The target is a cytochrome c biogenesis protein from Bacillota: MTIQYLKLEIFIPTTHFRILQKALQSVDAGHIGNYDSCLSYSPVKGTWRPLEGTTPYIGKKNEISEEEEYKVEVTIKKENLEKTMAAVKEIHPYEEPVINIIPLYAAGI

The starting binder is an antibody Fv: VH: QVQLQQWGAGLLKPSETLSLTCAVYGGSFSKDNLSWIRQPPGKGLEWIGEIAAGRYTNYNPSLKSRVTMSVDTSKNQFSLKVSSVTAADTAVYFCARIRYGREPSAVWGKGTTVTVSS VL: QSVLTQPPSASGTPGQRVSISCSGSSSNIGIGSVWWYQQLPGTAPKLLIFNNNNRPSGVPDRFSGSKSGTSASLAISGLRSEDEADYYCAAHDFSSKSQVFGTGTKVTVL

Folding the sequences together gives this model.
């Protein structure tokens, strides 16, 4: 079995949704058949606990925090993974963004 | 510690273009969400728009046809233009850097008073 | 255009608890986080509450926030004369993809 397509799950602050959409378009992410720019997105709640060495943080360190973000889902061709990851990381506001790379058995069935 | 300093036109005539600039000190803004907010005398805050990562603008729909925001990364500055001003554009204008997500913060400039004469 | 609705004023005597409501919709407060700003007379707004109920360092714990459904609330316990200010809620509106502010509440200390 040869993997041809990947699904990316990208977690990003709401303020960066449009720049992410443009970055994904620039590398032809979400091209399925005769359609391009195909994205799914949903609001999600994320939690994290800032530890010592995180800076700057305006709240209390070592306490769990919660925030609303977008979870953005997009199908890409496997061959485009490197350029897609570079485009996303260029605009992502986090140093260590959450980006899940999921191999797809099949796409568009 | 990040600080914002803002400057620009204070007194305008109707139909002129309002132009304001905001400089960011004490940190990079290349990936930041940079906003302009205004407050007419005796009234509440009105979001004008934002520019994300120096590239992508999002404007208040009621103002979109007259508003332009831009960034000069070499000077660490971002700017607001509002064309065809009227007396309704009289307000204090604030720039702000607002971060959401895991490193939330909000830093505001001190405001610039803009008056459009009648 | 979307706006978050707040009462125009609220008041209390020193030591009392004052609550400020912020009413939104399913496209903003219903699925997103609420931020609160304090604006002292003649100054820029200052972040008071972020992500519904979190305080920045330096904000006293007598300020608290909550969210339920499409509404949010800011509470000031142990009211002091220095709390006399305008208070604004703010949220992202997912339908318009815009930031929206509340109409503002003037708090008076009697």
């Amino acid at each position: 079995m040869t993997i041809q397509y990947l699904k990316l799950e990208i977690f990003i602050p709401t303020t960066h949704f449009r720049i992410l959409q443009k970055a994904l378009q620039s590398v032809d992410a979400g091209h399925i058949g005769n359609y391009d720019s195909c994205l799914s997105y949903s609001p999600v709640k994320g939690t994290w606990r800032p530890l010592e060495g995180t800076t700057p943080y305006i709240g209390k360190k070592n306490e769990i925090s919660e925030e609303e973000e977008y979870k953005v889902e997009v199908t890409i061709k496997k061959e485009n993974l490197e350029k897609t990851m570079a485009a996303v990381k260029e605009i992502h506001p986090y140093e260590e963004p959450v980006i899940n790379i999921i191999p797809l058995y099949a796409a568009g069935i | 510690q990040v600080q914002l300093q803002q400057w620009g036109a204070g007194l305008l005539k109707p139909s002129e273009t309002l132009s304001l600039t905001c400089a960011v000190y004490g940190g990079s803004f290349s990936k930041d969400n940079l906003s302009w907010i205004r407050q007419p005398p005796g009234k509440g805050l009105e979001w004008i728009g934002e520019i994300a990562a120096g590239r992508y603008t999002n404007y208040n729909p009621s103002l979109k046809s007259r508003v332009t925001m831009s960034v000069d990364t070499s000077k660490n500055q971002f700017s607001l233009k509002v064309s065809s001003v009227t007396a309704a554009d009289t307000a204090v204008y604030f720039c702000a850097r607002i971060r959401y997500g895991r490193e939330p913060s909000a830093v505001w400039g001190k405001g610039t008073t803009v008056t459009v004469s009648s | 255009q979307s706006v978050l609705t707040q009462p125009p004023s609220a008041s209390g005597t020193p030591g009392q608890r004052v609550s400020i409501s912020c009413s939104g919709s399913s496209s903003n407060i219903g699925i997103g986080s609420v931020w609160w700003y304090q604006q002292l007379p003649g100054t820029a707004p200052k972040l008071l509450i972020f992500n519904n109920n979190n305080r920045p360092s330096g904000v006293p714990d007598r300020f608290s926030g909550s969210k339920s459904g499409t509404s949010a609330s800011l509470a000031i316990s142990g009211l002091r004369s220095e709390d006399e200010a305008d208070y604004y809620c703010a949220a992202h509106d997912f339908s318009s993809k815009s930031q929206v502010f509340g109409t503002g509440t003037k708090v008076t200390v009697l």

The site spans target helices bearing Ile19, Lys22 and Glu90, strands bearing Trp48, Glu67 and Tyr70, and loops around Thr15, Ile58 and Tyr94. Binder residues are marked VH or VL, and numbering is sequential along each chain. All structures and binding effects described here are predictions, with no measurement behind them.

## Step 1: VH T57I and VL F50M

VH T57I with VL F50M comes out level with the start in the prediction, so the start remains the incumbent. Neither side chain at VH 57 makes a lasting contact. In the framework, VL Phe50 rests on target Ile58, whereas methionine only grazes target Tyr57. VL Pro56 also leaves Ile58, perhaps offset by a new hydrogen bond from VL Asn52 to target Glu68.

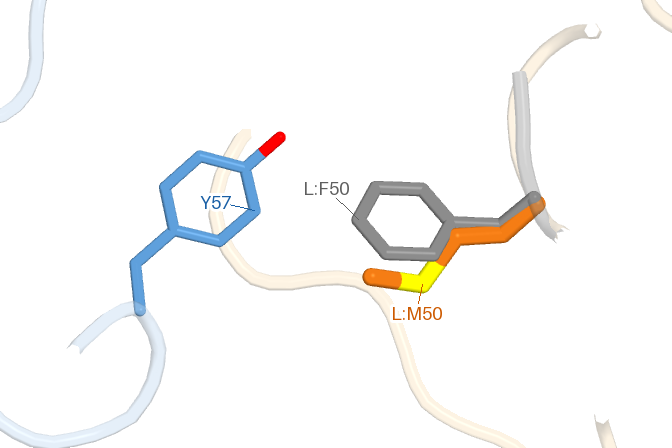
VL F50M beside target Tyr57, with the old side chain gray, the new one orange and target residues blue. Here and below, any dashes link polar atoms that lie close in one sampled model; some don't hold up in repeat predictions, and the text doesn't count them.

## Step 2: VH R102L and VL F50M

Pairing VH R102L with VL F50M makes binding less likely, by the model. In CDR-H3, VH Arg102 lies against target Trp48 and Tyr94, and its backbone hydrogen-bonds to Trp48. The variant cannot be placed reliably. Since F50M is tolerated in step 1, suspicion falls on losing the arginine.

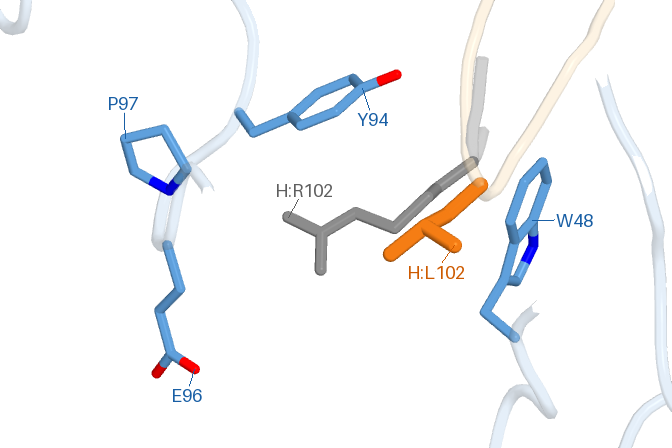
VH R102L with target Trp48, Tyr94, Glu96 and Pro97.

## Step 3: VL G32N and H92Y

VL G32N and H92Y leave the prediction essentially unchanged and are not kept. The original residues, in CDR-L1 and CDR-L3, hardly reach the target. VL Asn32 now hydrogen-bonds to target Thr14 and VL Tyr92 meets Thr15, while VL Pro56 loses target Ile58. Closer contact here brings no net benefit.

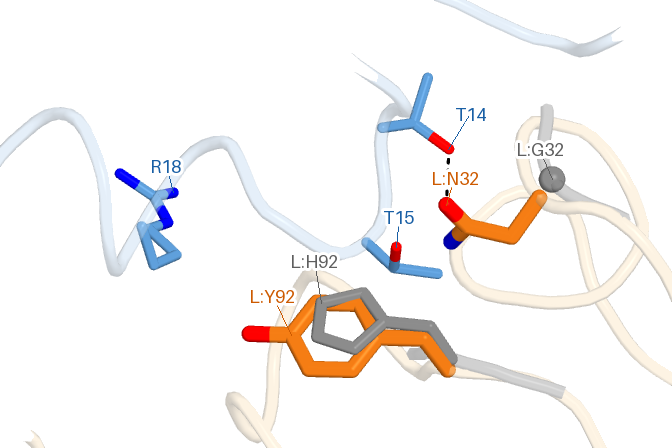
VL G32N and H92Y near target Thr14, Thr15 and Arg18.

## Step 4: VH Y56L and VL H92Y

With VH Y56L and VL H92Y, the design falls behind in the prediction. VH Tyr56, in CDR-H2, sits on target helix residues Ile19 and Lys22, and the variant has no dependable pose. H92Y is tolerated in step 3, suggesting that leucine is a poor substitute for the broad ring.

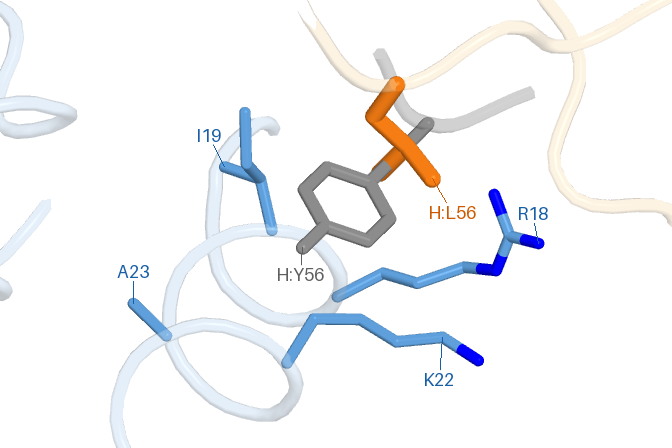
VH Y56L beside target Arg18, Ile19, Lys22 and Ala23.

## Step 5: VH Y56I and VL G32P

The variant carrying VH Y56I and VL G32P is less likely to bind, by the model. Its placement is uncertain, so contacts offer no explanation. Isoleucine removes the ring that covers target Ile19 and Lys22, and proline restricts the CDR-L1 backbone; either could be responsible.

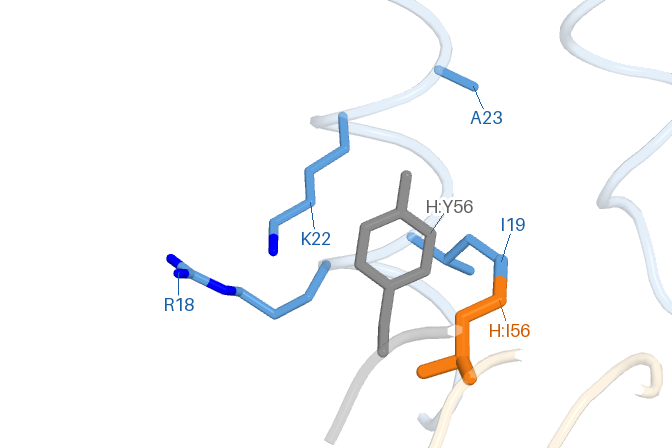
VH Y56I beside target Ile19, Lys22 and Ala23.

## Step 6: VH P104Y and VL K97N

VH P104Y with VL K97N comes out far ahead in the prediction and becomes the incumbent. VH Pro104 lies on target Tyr57 and Ile58, while the tyrosine only brushes Tyr57, so local packing does not explain the gain. Removing proline may let CDR-H3 settle differently. In CDR-L3, VL Asn97 keeps the lysine's contact with target Arg18 without its positive charge, plausibly easing repulsion. Hydrogen bonds also appear from VH Asn33 to target His16 and from VL Asn52 to target Glu68. Neither mutation can be credited alone.

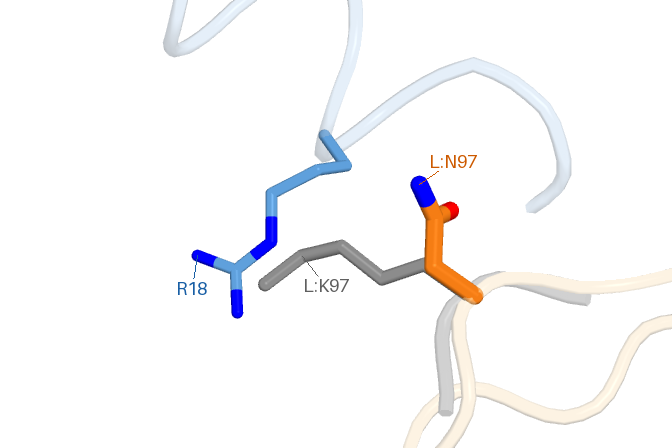
VL K97N next to target Arg18.

## Step 7: VH K31H and R102M

VH K31H and R102M put the design behind the new incumbent in the prediction. In CDR-H1, VH Lys31 hydrogen-bonds to the target backbone at Lys89 and His92; histidine keeps only the His92 bond. VH Met102 still touches target Trp48 but gives up the arginine's contacts with Tyr94 and the Glu96 backbone. Both positions seem to suit long, positively charged hydrogen-bond donors.

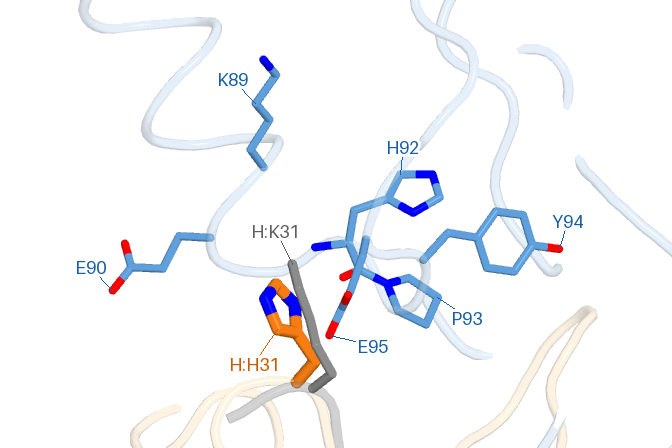
VH K31H with target Lys89, His92, Pro93 and Glu95.

## Step 8: VH Y56F and VL R55Y

By the model, VH Y56F plus VL R55Y is less likely to bind. Phenylalanine preserves the packing against target Ile19, Lys22 and Ile91, and VL 55 only skims the target loop around Gly59 either way. Elsewhere, VH Asn33 loses target His16 and VH Lys31 loses target Glu95. The missing hydroxyl may matter, but this pair does not isolate it.

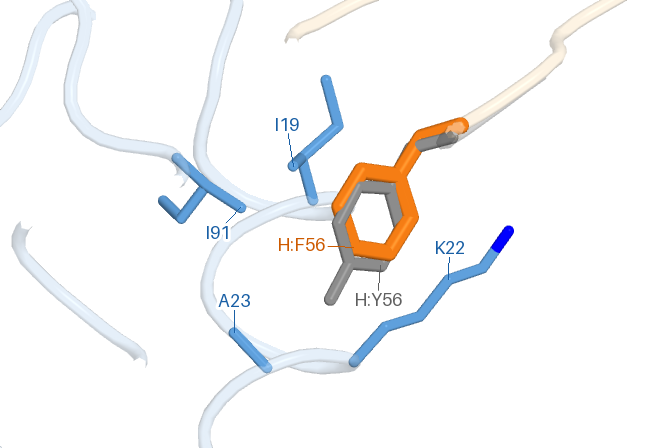
VH Y56F with target Ile19, Lys22, Ala23 and Ile91.

## Step 9: VH E103P and Y104A

Together, VH E103P and Y104A land far behind in the prediction. VH Glu103 has no persistent partner and VH Tyr104 scarcely reaches target Tyr57, yet the variant finds no convincing pose. Lost contacts explain little; one possibility is that proline at VH 103 distorts CDR-H3 right beside VH Arg102.

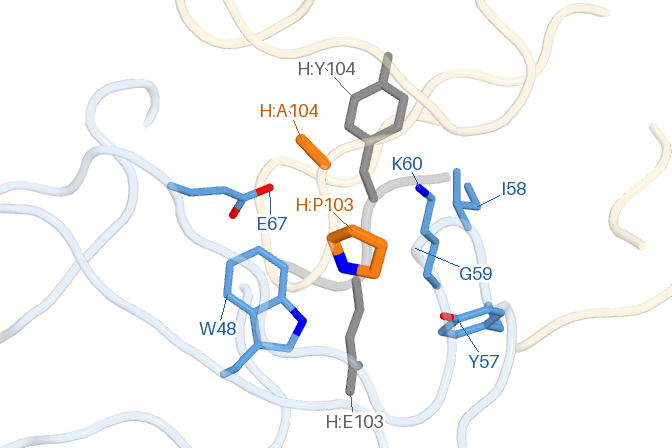
VH E103P and Y104A near target Trp48, Tyr57, Ile58 and Glu67.

## Step 10: VH R102I and Y104M

VH R102I with Y104M is far less likely to bind, by the model. No reliable complex emerges. The short, branched isoleucine cannot reproduce the arginine's side-chain bond to the backbone of target Glu96 and may fit poorly against Trp48 and Tyr94, though the methionine could contribute too.

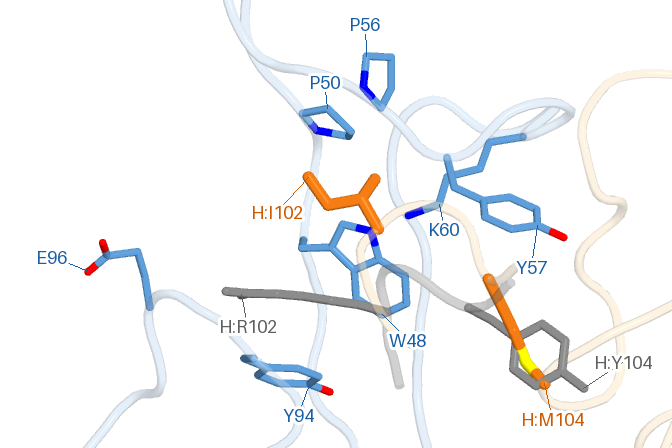
VH R102I and Y104M with target Trp48, Tyr57, Tyr94 and Glu96.

## Step 11: VH R55P and VL S33W

The prediction places VH R55P with VL S33W far behind the incumbent. Proline removes the CDR-H2 salt bridge to target Glu90, and tryptophan adds bulk where the small VL Ser33 just reaches target Glu67 and Glu68. Either could be costly, and there is no trustworthy pose to inspect.

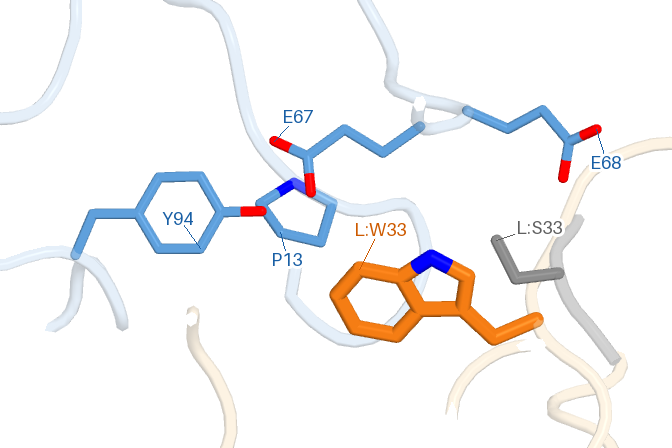
VL S33W near target Pro13, Glu67, Glu68 and Tyr94.

## Step 12: VL I31W and N54H

Binding becomes less likely, by the model, with VL I31W and N54H. VL Ile31 lightly touches target Thr14, Glu68 and Tyr70, while tryptophan leans on Pro43 instead. In CDR-L2, VL His54 turns a glancing contact into a hydrogen bond to the backbone of target Glu66. These added contacts do not account for the decline.

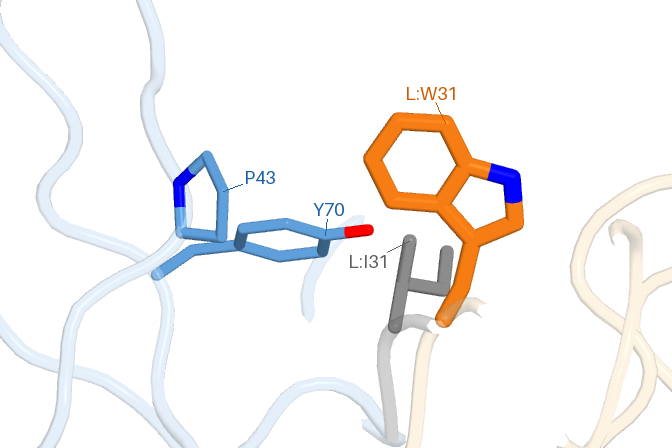
VL I31W with target Pro43 and Tyr70.

## Step 13: VH Y56D and Y100D

VH Y56D and Y100D come out far behind in the prediction. The variant has no settled pose. In the incumbent, VH Tyr56 covers target Ile19, Lys22 and Ile91, and VH Tyr100 in CDR-H3 covers target Thr15 and His16. Aspartates probably sacrifice that packing while adding charges that are costly to bury.

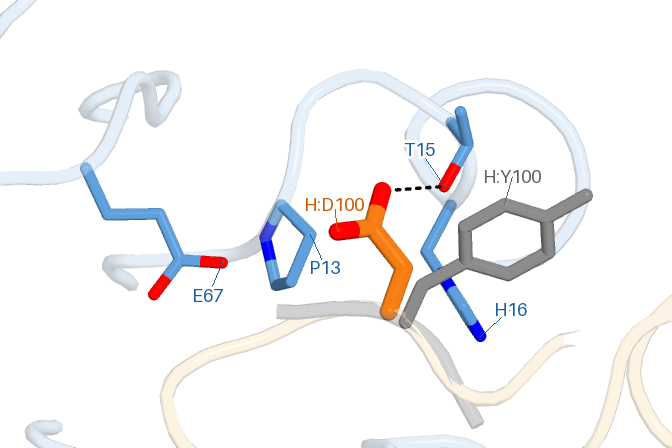
VH Y100D near target Pro13, Thr15, His16 and Glu67.

## Step 14: VL G32S and F94D

VL G32S with F94D is more likely to bind, by the model, and both mutations join the incumbent. VL Ser32 hydrogen-bonds to target Thr14, which glycine only approaches. In CDR-L3, VL Asp94 trades phenylalanine's packing against target Phe17, Tyr41 and Tyr70 for a hydrogen bond to Tyr70. VH Tyr104 also settles against target Glu67. Small polar groups appear to suit this edge, though the two contributions cannot be separated.

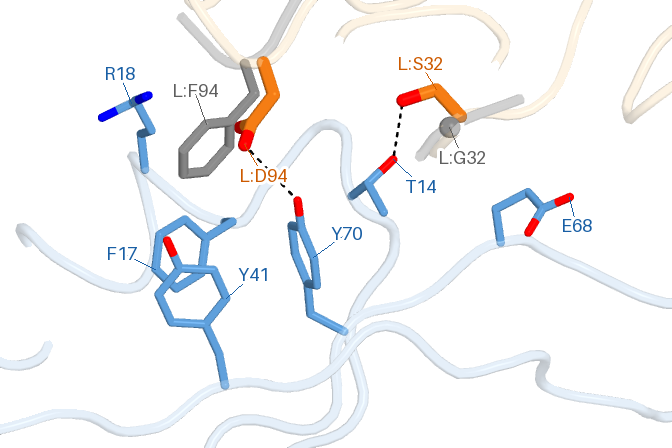
VL G32S and F94D with target Thr14, Phe17, Tyr41 and Tyr70.

## Step 15: VH Y56N and Y104F

VH Y56N combined with Y104F drops behind in the prediction. VH Asn56 retains target Ile19 but loses Lys22 and Ile91. VH Phe104 moves to target Ile58, abandoning the tyrosine's packing with Trp48 and hydrogen bond to Glu67. The salt bridge from VH Arg55 to target Glu90 also disappears, suggesting that the disturbance spreads along CDR-H2.

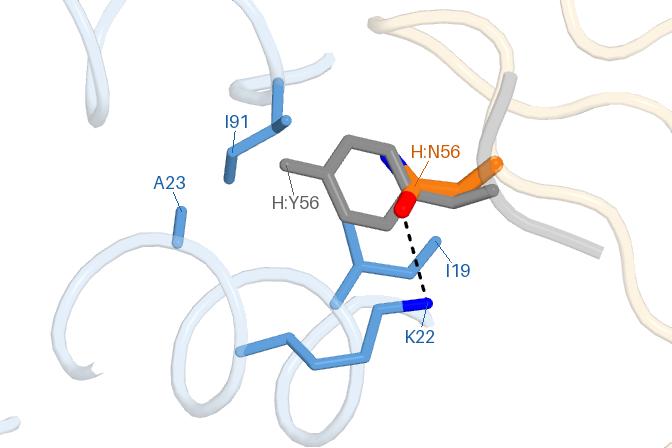
VH Y56N beside target Ile19, Lys22 and Ile91.

## Step 16: VL H92W and N97D

With VL H92W and N97D, binding is about as likely as before, by the model, and the incumbent stays. Tryptophan rests on target Thr15 as histidine does. Aspartate, like asparagine, lies against target Arg18, forming no salt bridge despite its opposite charge. Elsewhere, target Glu95 gains a salt bridge with VH Arg99 and loses contact with VH Lys31.

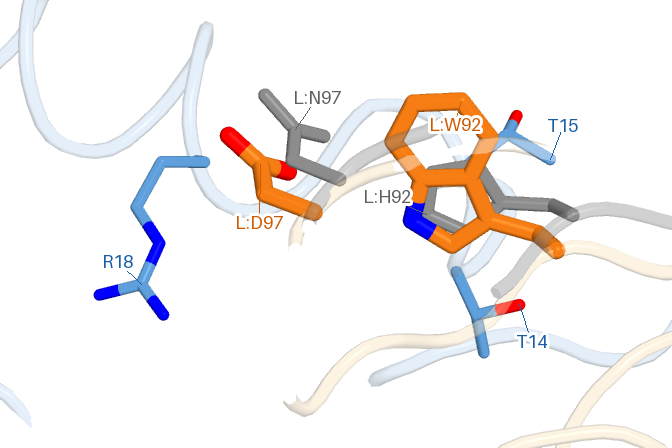
VL H92W and N97D near target Thr14, Thr15 and Arg18.

## Step 17: VH D32A and Y104A

VH D32A and Y104A come out ahead in the prediction, and both are kept. VH 32, in CDR-H1, has no stable target contact before or after. VH Ala104 gives up target Trp48 and Glu67 and merely grazes Tyr57 and Ile58. The gains lie elsewhere: VH Arg99 forms a salt bridge with target Glu95 and a hydrogen bond to the Pro93 backbone, while VH Lys31 meets target Tyr94. Removing the aspartate may free the arginine, or the smaller residue at VH 104 may let the loop shift. Because alanine is acceptable here, E103P becomes the likelier cause of the setback in step 9.

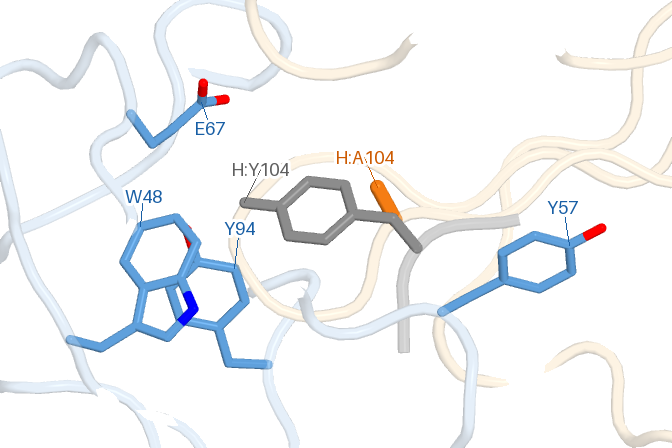
VH Y104A with target Trp48, Tyr57, Glu67 and Tyr94.

## The resulting design

The step 17 design is the best of the series, far ahead of the start in the prediction, with a confidently modelled interface. Relative to the start, it carries VH D32A and P104A, and VL G32S, F94D and K97N: VH: QVQLQQWGAGLLKPSETLSLTCAVYGGSFSKANLSWIRQPPGKGLEWIGEIAAGRYTNYNPSLKSRVTMSVDTSKNQFSLKVSSVTAADTAVYFCARIRYGREASAVWGKGTTVTVSS VL: QSVLTQPPSASGTPGQRVSISCSGSSSNIGISSVWWYQQLPGTAPKLLIFNNNNRPSGVPDRFSGSKSGTSASLAISGLRSEDEADYYCAAHDDSSNSQVFGTGTKVTVL

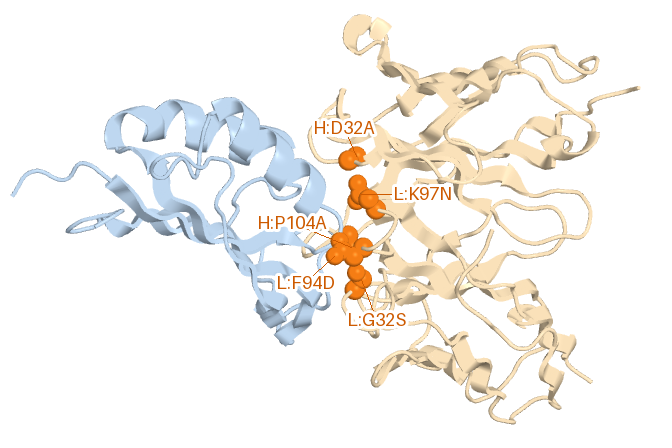
The final complex, with the target pale blue, the binder pale orange and side chains that differ from the start as orange spheres.

## What this target wants

The predictions favor long, basic VH side chains along the target stretch from Lys89 to Glu96. VH Lys31 and Arg102 bond to its backbone, while VH Arg55 and Arg99 pair with target Glu90 and Glu95. They also favor tyrosine at VH 56, over target Ile19, Lys22 and Ile91, and at VH 100, over target Thr15 and His16. Alanine suffices at VH 32 and 104.

On VL, the favored combination is small and polar: serine at 32 for target Thr14, aspartate at 94 for target Tyr70, and a residue without positive charge at 97 beside target Arg18.

Since every step pairs two mutations, these single-position preferences remain inferences. With that caution, the predictions argue against replacing VH Tyr56, making VH 102 purely hydrophobic, putting proline at VH 55 or 103, and placing tryptophan at VL 31 or 33.